# Antibody Variants Against a DUF6504 Domain-Containing Protein

The target, a DUF6504 domain-containing protein from Ignavibacteriota (residues unprefixed): MKIVNEAIRVDFPPEGGNTPRLIAWRDQVYSVLHLQEEWKVCSKWWTQEVERHYMLLQTDQFMMEVYRQADDWKLYRLY

The starting Fv (heavy chain H: and light chain L:, each numbered sequentially): VH: QVQLVESGPALVKPTQTLTLTCSFSGFSLTGPNRGISWIRQPPGKALEWLALILGNDEKYYSSSLKTRLTISKDTSKSQVVLTMTNMDPVDTATYYCARTYYDEDLFLVIVTLWGRGTLVTVSS VL: QPVLTQPPSASGTPGQRVTISCSGSSSNIGKGDASWYQQVPGTAPKLLIYGINLRSSGVPDRFSGSKSATSASLAISGLQSEDEADYYCAAYDTSGSNLVVFGGGTKLTVL

Predicted starting complex, target first:
Amino acid sequence: MKIVNEAIRVDFPPEGGNTPRLIAWRDQVYSVLHLQEEWKVCSKWWTQEVERHYMLLQTDQFMMEVYRQADDWKLYRLY
Amino acid sequence: QVQLVESGPALVKPTQTLTLTCSFSGFSLTGPNRGISWIRQPPGKALEWLALILGNDEKYYSSSLKTRLTISKDTSKSQVVLTMTNMDPVDTATYYCARTYYDEDLFLVIVTLWGRGTLVTVSS
Amino acid sequence: QPVLTQPPSASGTPGQRVTISCSGSSSNIGKGDASWYQQVPGTAPKLLIYGINLRSSGVPDRFSGSKSATSASLAISGLQSEDEADYYCAAYDTSGSNLVVFGGGTKLTVL
């Protein structure tokens, strides 16, 4: 398990959906096999809530804990 | 540092066998989704895919050339080798090795990183 | 006869938007995605676009991709002189004998 906390880019199925099918991180591509868990966290509660939507994704190589905040995606943790 | 380097002869006579080596560093070939392709480009012409070897040792070849091609890897040396038999002047091209992402279930092949290429001239 | 069809050339002036098409079939682009490669003359190709619209690292956001049915398109906005290059699409092909098929390439000239 490793904290990463780096920007990533994601791609979604052409037919639509909220779960990424591809993750781009450090010039490598990872396909998402399935969604294990998802949850939401509020990171700024005292002035303006900035919601993070977390997903634990099984990929073809790593299990990745990612989150979306507004339109930005980050890889939070690798397992 | 992530890189790929092709090595092999610059000149080959017709009918001889070409052996090209791809030395890669900064990444590993593991599982069924990551591999190395060989791709060639005759001078002034389009790219042509030749072969792919995956981390799980699955191999794919261009159908028109499959009887002439052999691809193998030595993971302990971080090398992939392409052998092409019965060379002909029309095989004169720049040969590239390239890191390739492959996903059969998503129908994806993505060439993520290219070597600098090596020019192979076949002359009689 | 390439499996993926591209126009052999395209041109534009600095600042313009140029598009390059890649026509495939239900056995390739219709099932998966195209990827796009830039080749500056005398150099190796480099990955530009993959997936539906993912950019490779270091590729400016003025490069974008799209897909419709069995065709893909590369768009370059704010055209610059350094964009003068050959551009290739590629895809996974299920009907043919080749796993990877390339388009014939498009030579982009910046006027």

Every structure, gain, loss and unchanged result described here was computed, not measured.

## The CDR-L2 region

The starting design served as the reference. Variant 1 combined L:p.Tyr50Trp, at a framework residue that lay against Val29, with L:p.Leu54Asp, at a CDR-L2 residue that touched Arg9, Val10, Asp11 and Leu22. It scored below the reference. No reliable pose emerged, but aspartate may have been ill suited to a partly nonpolar patch beside Asp11.

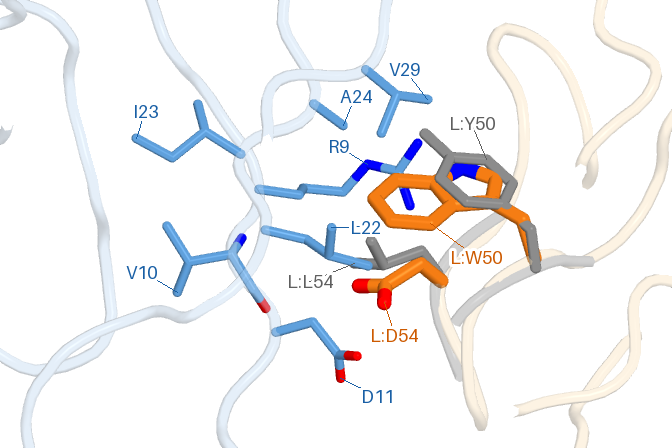
L:p.Tyr50Trp and L:p.Leu54Asp overlaid on the reference pose near Val29 and Asp11, with old side chains gray, new ones orange and target residues blue. Throughout, dashed lines are the polar contacts of just the one model drawn; some don't hold up in repeat predictions, and the text doesn't count them.

Variant 2 introduced L:p.Gly51Tyr where glycine grazed Asp11, Arg21 and Leu22. Predicted affinity fell. The complex could not be modelled confidently, and there was probably too little room for a ring.

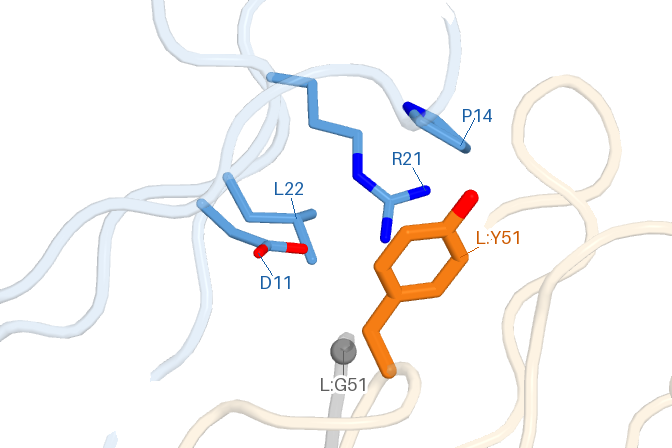
L:p.Gly51Tyr overlaid on the reference pose near Asp11, Arg21 and Leu22.

In variant 3, H:p.Asn33Lys altered a CDR-H1 contact with Asp60, while L:p.Ile52Asp altered a residue that packed against Asp11 and Pro14 and hydrogen-bonded to Asp11 through its backbone. The pair ranked worse. Its pose was uncertain, though repulsion between L:Asp52 and Asp11 was plausible.

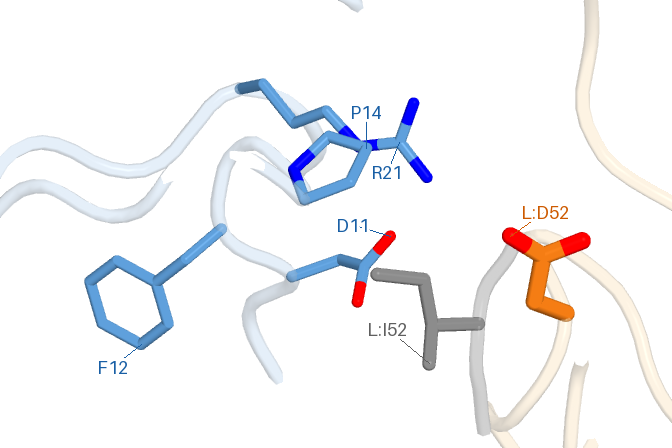
L:p.Ile52Asp overlaid on the reference pose near Asp11 and Pro14.

## The heavy-chain loops and nearby light-chain sites

Variant 4 carried H:p.Arg34Leu and H:p.Arg99Gln. H:Arg34 had formed a salt bridge with Asp60, hydrogen-bonded to Gln61 and the Val29 backbone, and packed against Tyr30 and Gln61; H:Arg99 in CDR-H3 had bonded to the Asp27 backbone. The replacements were predicted to weaken binding. No dependable pose remained, perhaps because the shorter, neutral side chains could not sustain this polar network.

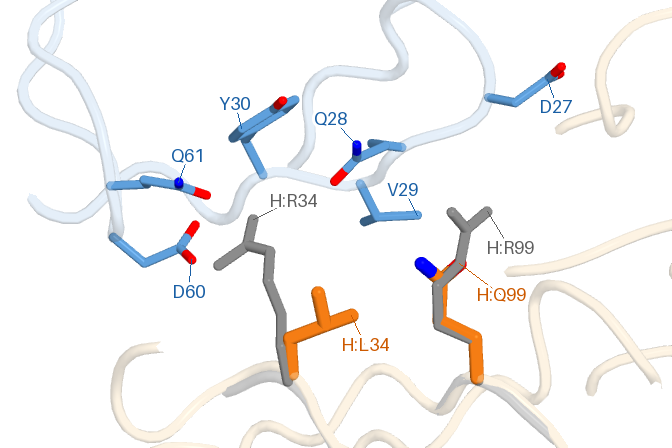
H:p.Arg34Leu and H:p.Arg99Gln overlaid on the reference pose near Asp27, Val29 and Asp60.

Variant 5 joined H:p.Thr30Val, H:p.Tyr101Phe and L:p.Gly51Ser. The threonine had brushed Gln61, and the glycine Asp11, Arg21 and Leu22. The tyrosine had packed against Val29 and Asp60 and hydrogen-bonded to Ser31 and Asp60. This combination scored below the reference. Without a trustworthy pose, the cause could not be located.

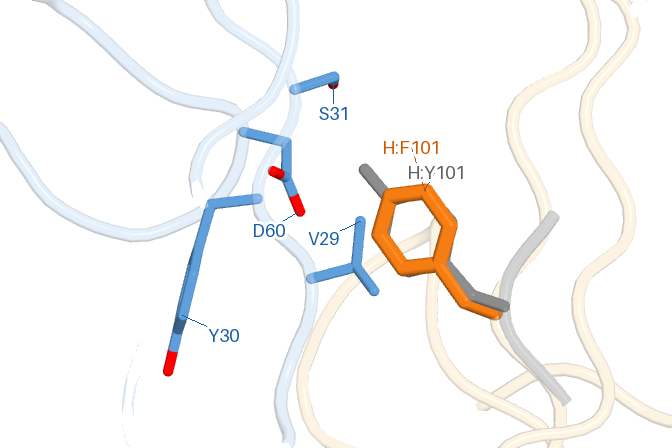
H:p.Tyr101Phe overlaid on the reference pose near Val29, Ser31 and Asp60.

Variant 6 changed the framework contact with Val29 through L:p.Tyr50Arg alone. The modelled interaction got weaker. The pose was unresolved, but a flexible, charged side chain probably covered valine less well than the tyrosine ring had.

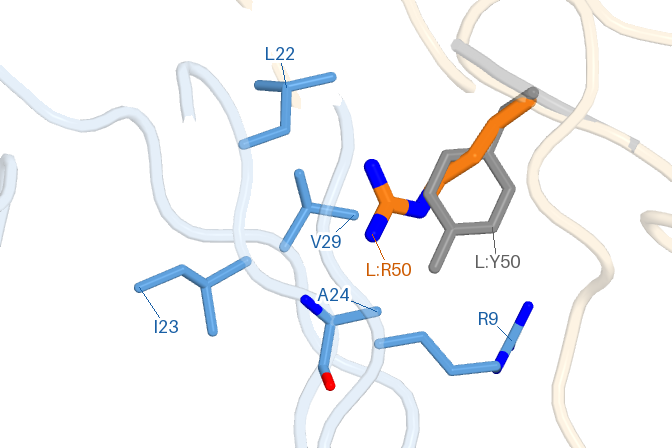
L:p.Tyr50Arg overlaid on the reference pose near Leu22 and Val29.

Variant 7 paired H:p.Arg34Asn, at the Asp60 salt bridge, with L:p.Ile52Arg, at the contact with Asp11 and Pro14. It ranked about level with the reference, which was retained. The antibody adopted a different pose, with H:Asn34 hydrogen-bonded to Asp11 and L:Arg52 lacking a steady partner. The tie therefore said little about tolerance at the original interface.

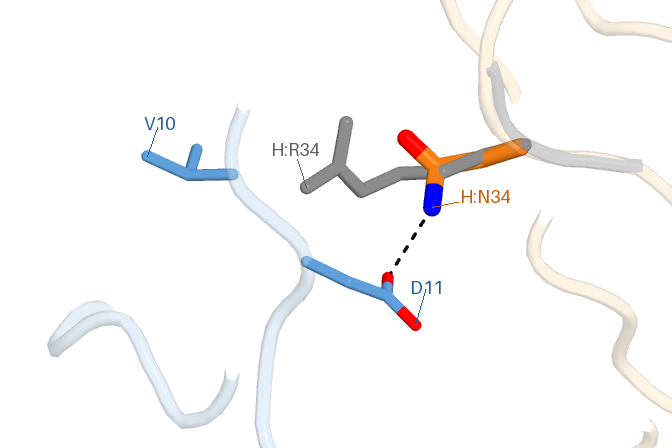
H:p.Arg34Asn near Val10 and Asp11, with the reference overlaid on the new pose.

Variant 8 contained only H:p.Tyr101Phe, removing the hydroxyl from the residue that had hydrogen-bonded to Ser31 and Asp60. Predicted affinity rose, and this became the reference. The ring now packed against Leu22, Val29, Tyr30 and Ser31, suggesting that nonpolar packing was worth more here than the lost bonds. H:Thr30 gained a backbone hydrogen bond to Gln61 and H:Leu106 reached Arg21, while H:Arg34 lost its bond to Gln61 and L:Leu54 left Leu22. Variant 5 had thus probably suffered from one or both of its other replacements.

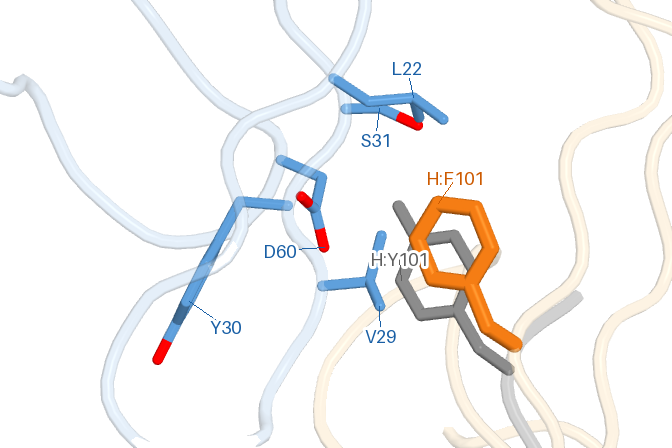
H:p.Tyr101Phe beside Leu22, Val29, Tyr30 and Ser31.

## The contacts along Arg9 to Pro14

Variant 9 combined H:p.Arg99Asn, at the bond to the Asp27 backbone, with L:p.Leu54Ile, at a residue now resting on Arg9 and Asp11. It ranked far worse and yielded no convincing pose. Asparagine may have fallen short of Asp27, or isoleucine's branching near the backbone may have fitted poorly.

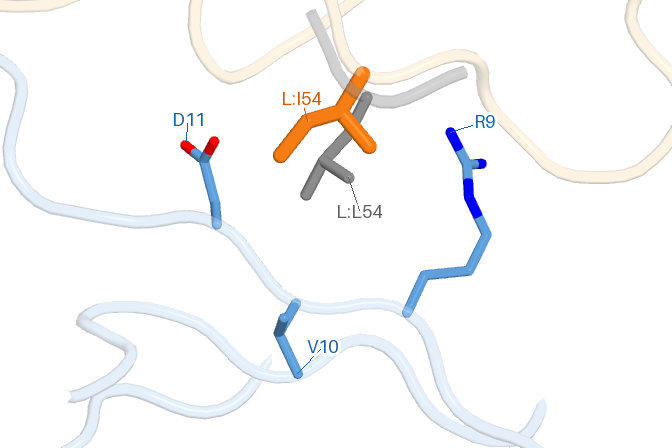
L:p.Leu54Ile overlaid on the reference pose near Arg9, Val10 and Asp11.

In variant 10, L:p.Leu54Phe enlarged that same light-chain residue, and L:p.Ser57Thr altered a marginal contact with Asp27. Predicted affinity fell. Threonine stayed marginal, while phenylalanine spread over Arg9, Val10, Asp11 and Ala24. However, the backbone hydrogen bonds from L:Ile52 to Asp11 and from L:Arg55 to Arg9 disappeared, so the ring may have displaced the loop.

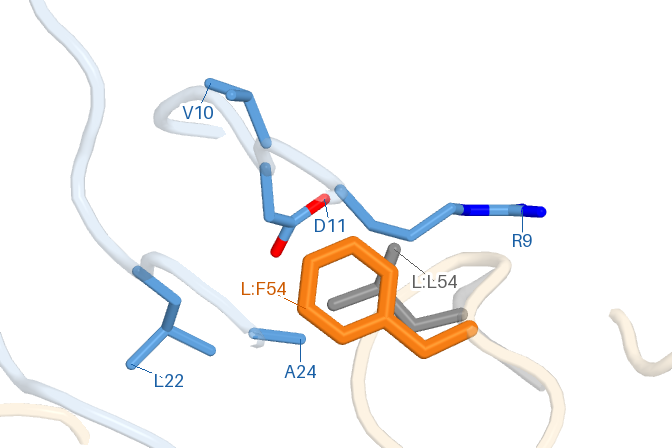
L:p.Leu54Phe beside Arg9, Val10, Asp11 and Ala24.

Variant 11 brought L:p.Ile52Gln to the contact with Asp11 and Pro14, and L:p.Leu54Met to that with Arg9 and Asp11. The pair scored above the reference and replaced it. Glutamine preserved isoleucine's contacts and added a hydrogen bond to the Phe12 backbone, although later models did not keep this bond. Methionine also reached Val10. Unbranched, flexible side chains may have followed the strand better, but neither replacement was tested alone.

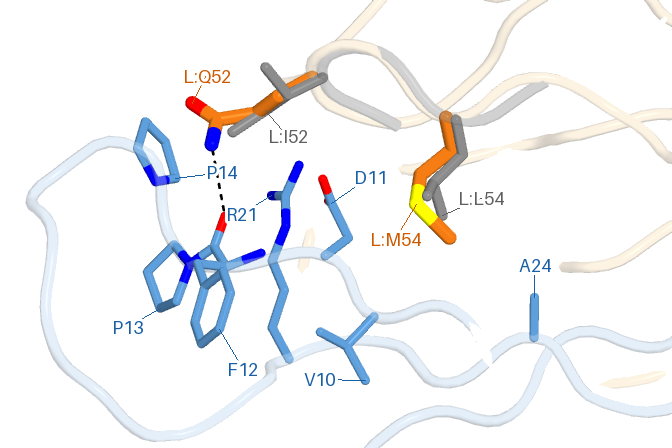
L:p.Ile52Gln and L:p.Leu54Met beside Val10, Asp11, Phe12 and Pro14.

Variant 12 applied L:p.Asn53Lys between these positions, where asparagine only skimmed Arg9 and Asp11. The modelled interaction got much weaker, and no pose was credible. Such slight contacts did not explain the drop; repulsion from Arg9 or a change in loop shape were possibilities.

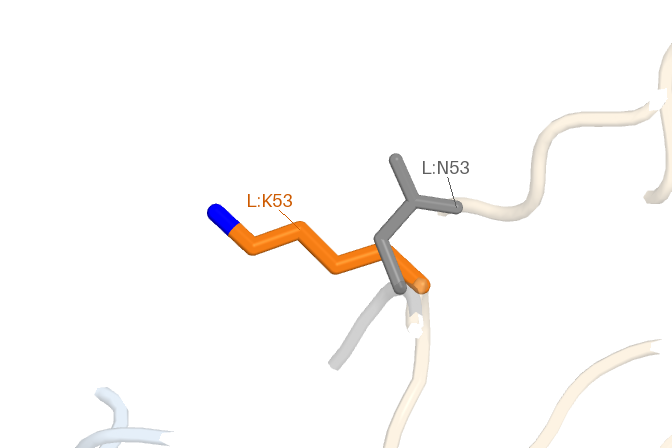
L:p.Asn53Lys overlaid on the reference pose, with no target residue close enough to draw.

## The periphery of CDR-L3 and CDR-H3

Variant 13 made the replacement L:p.Thr94Ser at a CDR-L3 position with no steady target contact. Predicted affinity was essentially unchanged, and the reference stood. Serine likewise found no partner.

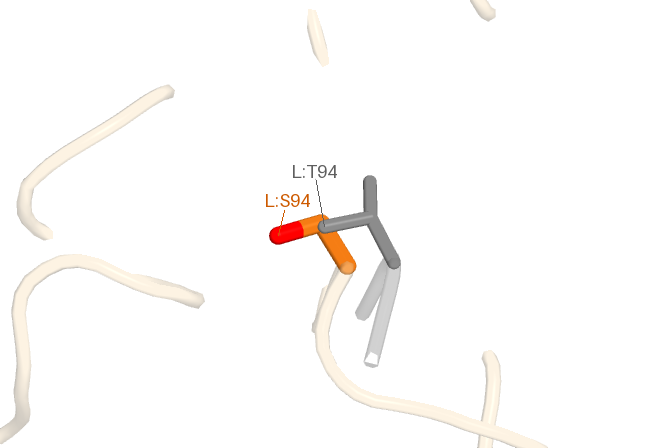
L:p.Thr94Ser, with no target residue near enough to show.

Variant 14 repeated L:p.Thr94Ser alongside H:p.Asp105Asn, at a CDR-H3 residue that also lacked a lasting contact. It ranked better and became the reference. Neither new residue engaged the target. Since the serine alone had been neutral, the asparagine was the likelier cause, perhaps by removing negative charge near a site bearing Asp11, Asp27 and Asp60.

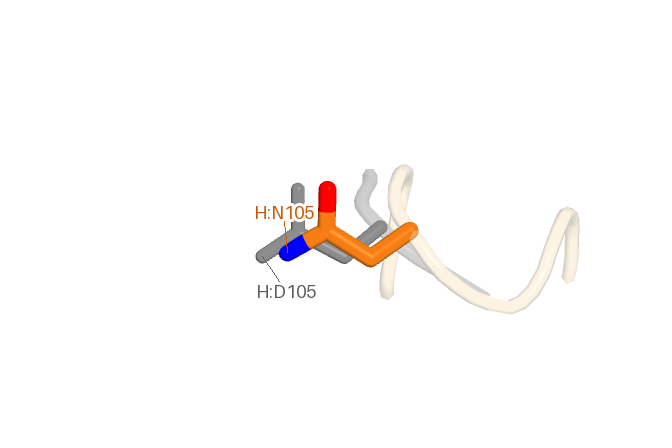
H:p.Asp105Asn, with no target residue in drawing range.

Variant 15 combined H:p.Glu104Lys, L:p.Ser97Gly and L:p.Val100Met, all at positions without stable target contacts. These replacements were predicted to strengthen binding and were carried into the reference. No direct contact appeared to explain the gain. The charge reversal fitted the same electrostatic interpretation, but effects on CDR-L3 shape could not be excluded.

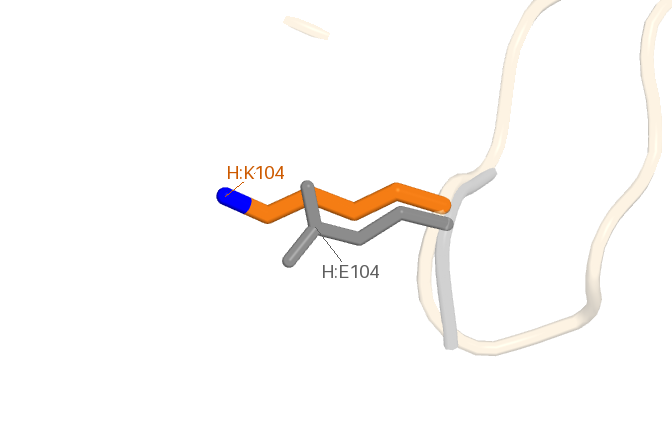
H:p.Glu104Lys, with no target residue close enough to appear.

## The CDR-L2 and heavy-chain contact sites

Variant 16 introduced L:p.Gln52Glu, where glutamine engaged Asp11 and Pro14, and L:p.Met54Phe, where methionine covered Arg9, Val10 and Asp11. It scored far below the reference. Phenylalanine kept methionine's partners, but glutamate made no steady contact, and L:Asp33 came close to the like-charged Asp11. Repulsion probably contributed, and new contacts of H:Thr30 with Gln61 and H:Arg99 with Gln28 did not compensate.

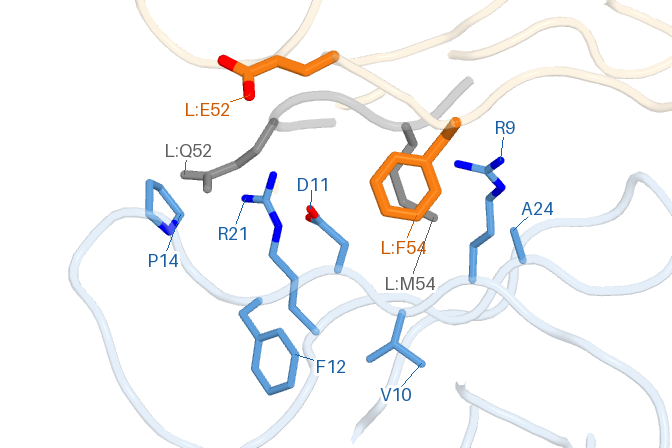
L:p.Gln52Glu and L:p.Met54Phe near Arg9, Val10, Asp11 and Pro14.

Variant 17 carried H:p.Thr30Tyr, H:p.Arg34His and H:p.Arg99Leu. The threonine's backbone had bonded to Gln61, H:Arg34 had engaged Gln28, Val29, Tyr30, Asp60 and Gln61, and H:Arg99 had bonded to the Asp27 backbone. Predicted affinity fell sharply. No pose could be trusted, but losing both arginines plausibly dismantled the polar network.

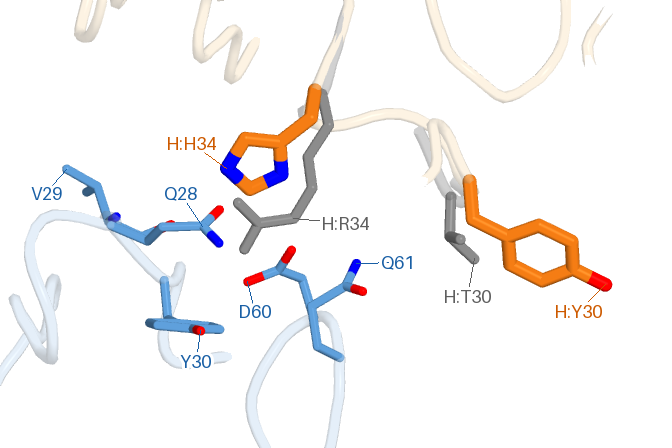
H:p.Arg34His and H:p.Thr30Tyr overlaid on the reference pose near Tyr30, Asp60 and Gln61.

## The interface as a whole

Variant 15 was the best overall, ranking far better than the start with a confidently predicted interface. It carried H:p.Tyr101Phe, H:p.Glu104Lys, H:p.Asp105Asn, L:p.Ile52Gln, L:p.Leu54Met, L:p.Thr94Ser, L:p.Ser97Gly and L:p.Val100Met.

Its sequence was: VH: QVQLVESGPALVKPTQTLTLTCSFSGFSLTGPNRGISWIRQPPGKALEWLALILGNDEKYYSSSLKTRLTISKDTSKSQVVLTMTNMDPVDTATYYCARTFYDKNLFLVIVTLWGRGTLVTVSS VL: QPVLTQPPSASGTPGQRVTISCSGSSSNIGKGDASWYQQVPGTAPKLLIYGQNMRSSGVPDRFSGSKSATSASLAISGLQSEDEADYYCAAYDSSGGNLMVFGGGTKLTVL

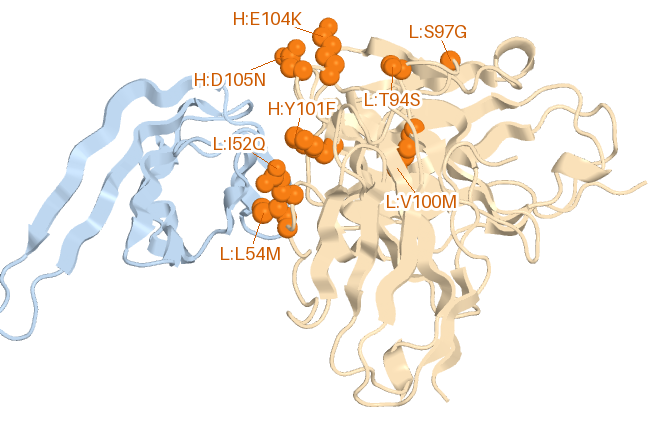
The final complex, with the target pale blue, the binder pale orange and side chains differing from the start as orange spheres.

The predictions favored nonpolar cover for Leu22 and Val29, supplied by H:Phe101, H:Leu106, H:Leu108 and L:Tyr50. Around it lay polar contacts: H:Arg34 with Asp60, H:Arg99 with the Asp27 backbone, H:Asp103 with Ser31, and L:Asp33 with Arg21. Both arginines appeared worth keeping, although neither was replaced alone.

Along Arg9 to Pro14, the models preferred neutral, flexible L:Gln52 and L:Met54, with the CDR-L2 backbone hydrogen bonds intact. Less negative charge at H:104 and H:105 also accompanied gains.

The predictions argued against bulk at L:Gly51, arginine at L:50 and lysine at L:53. They also disfavored variants with acidic residues at L:52 or L:54, beside Asp11, or with phenylalanine at L:54.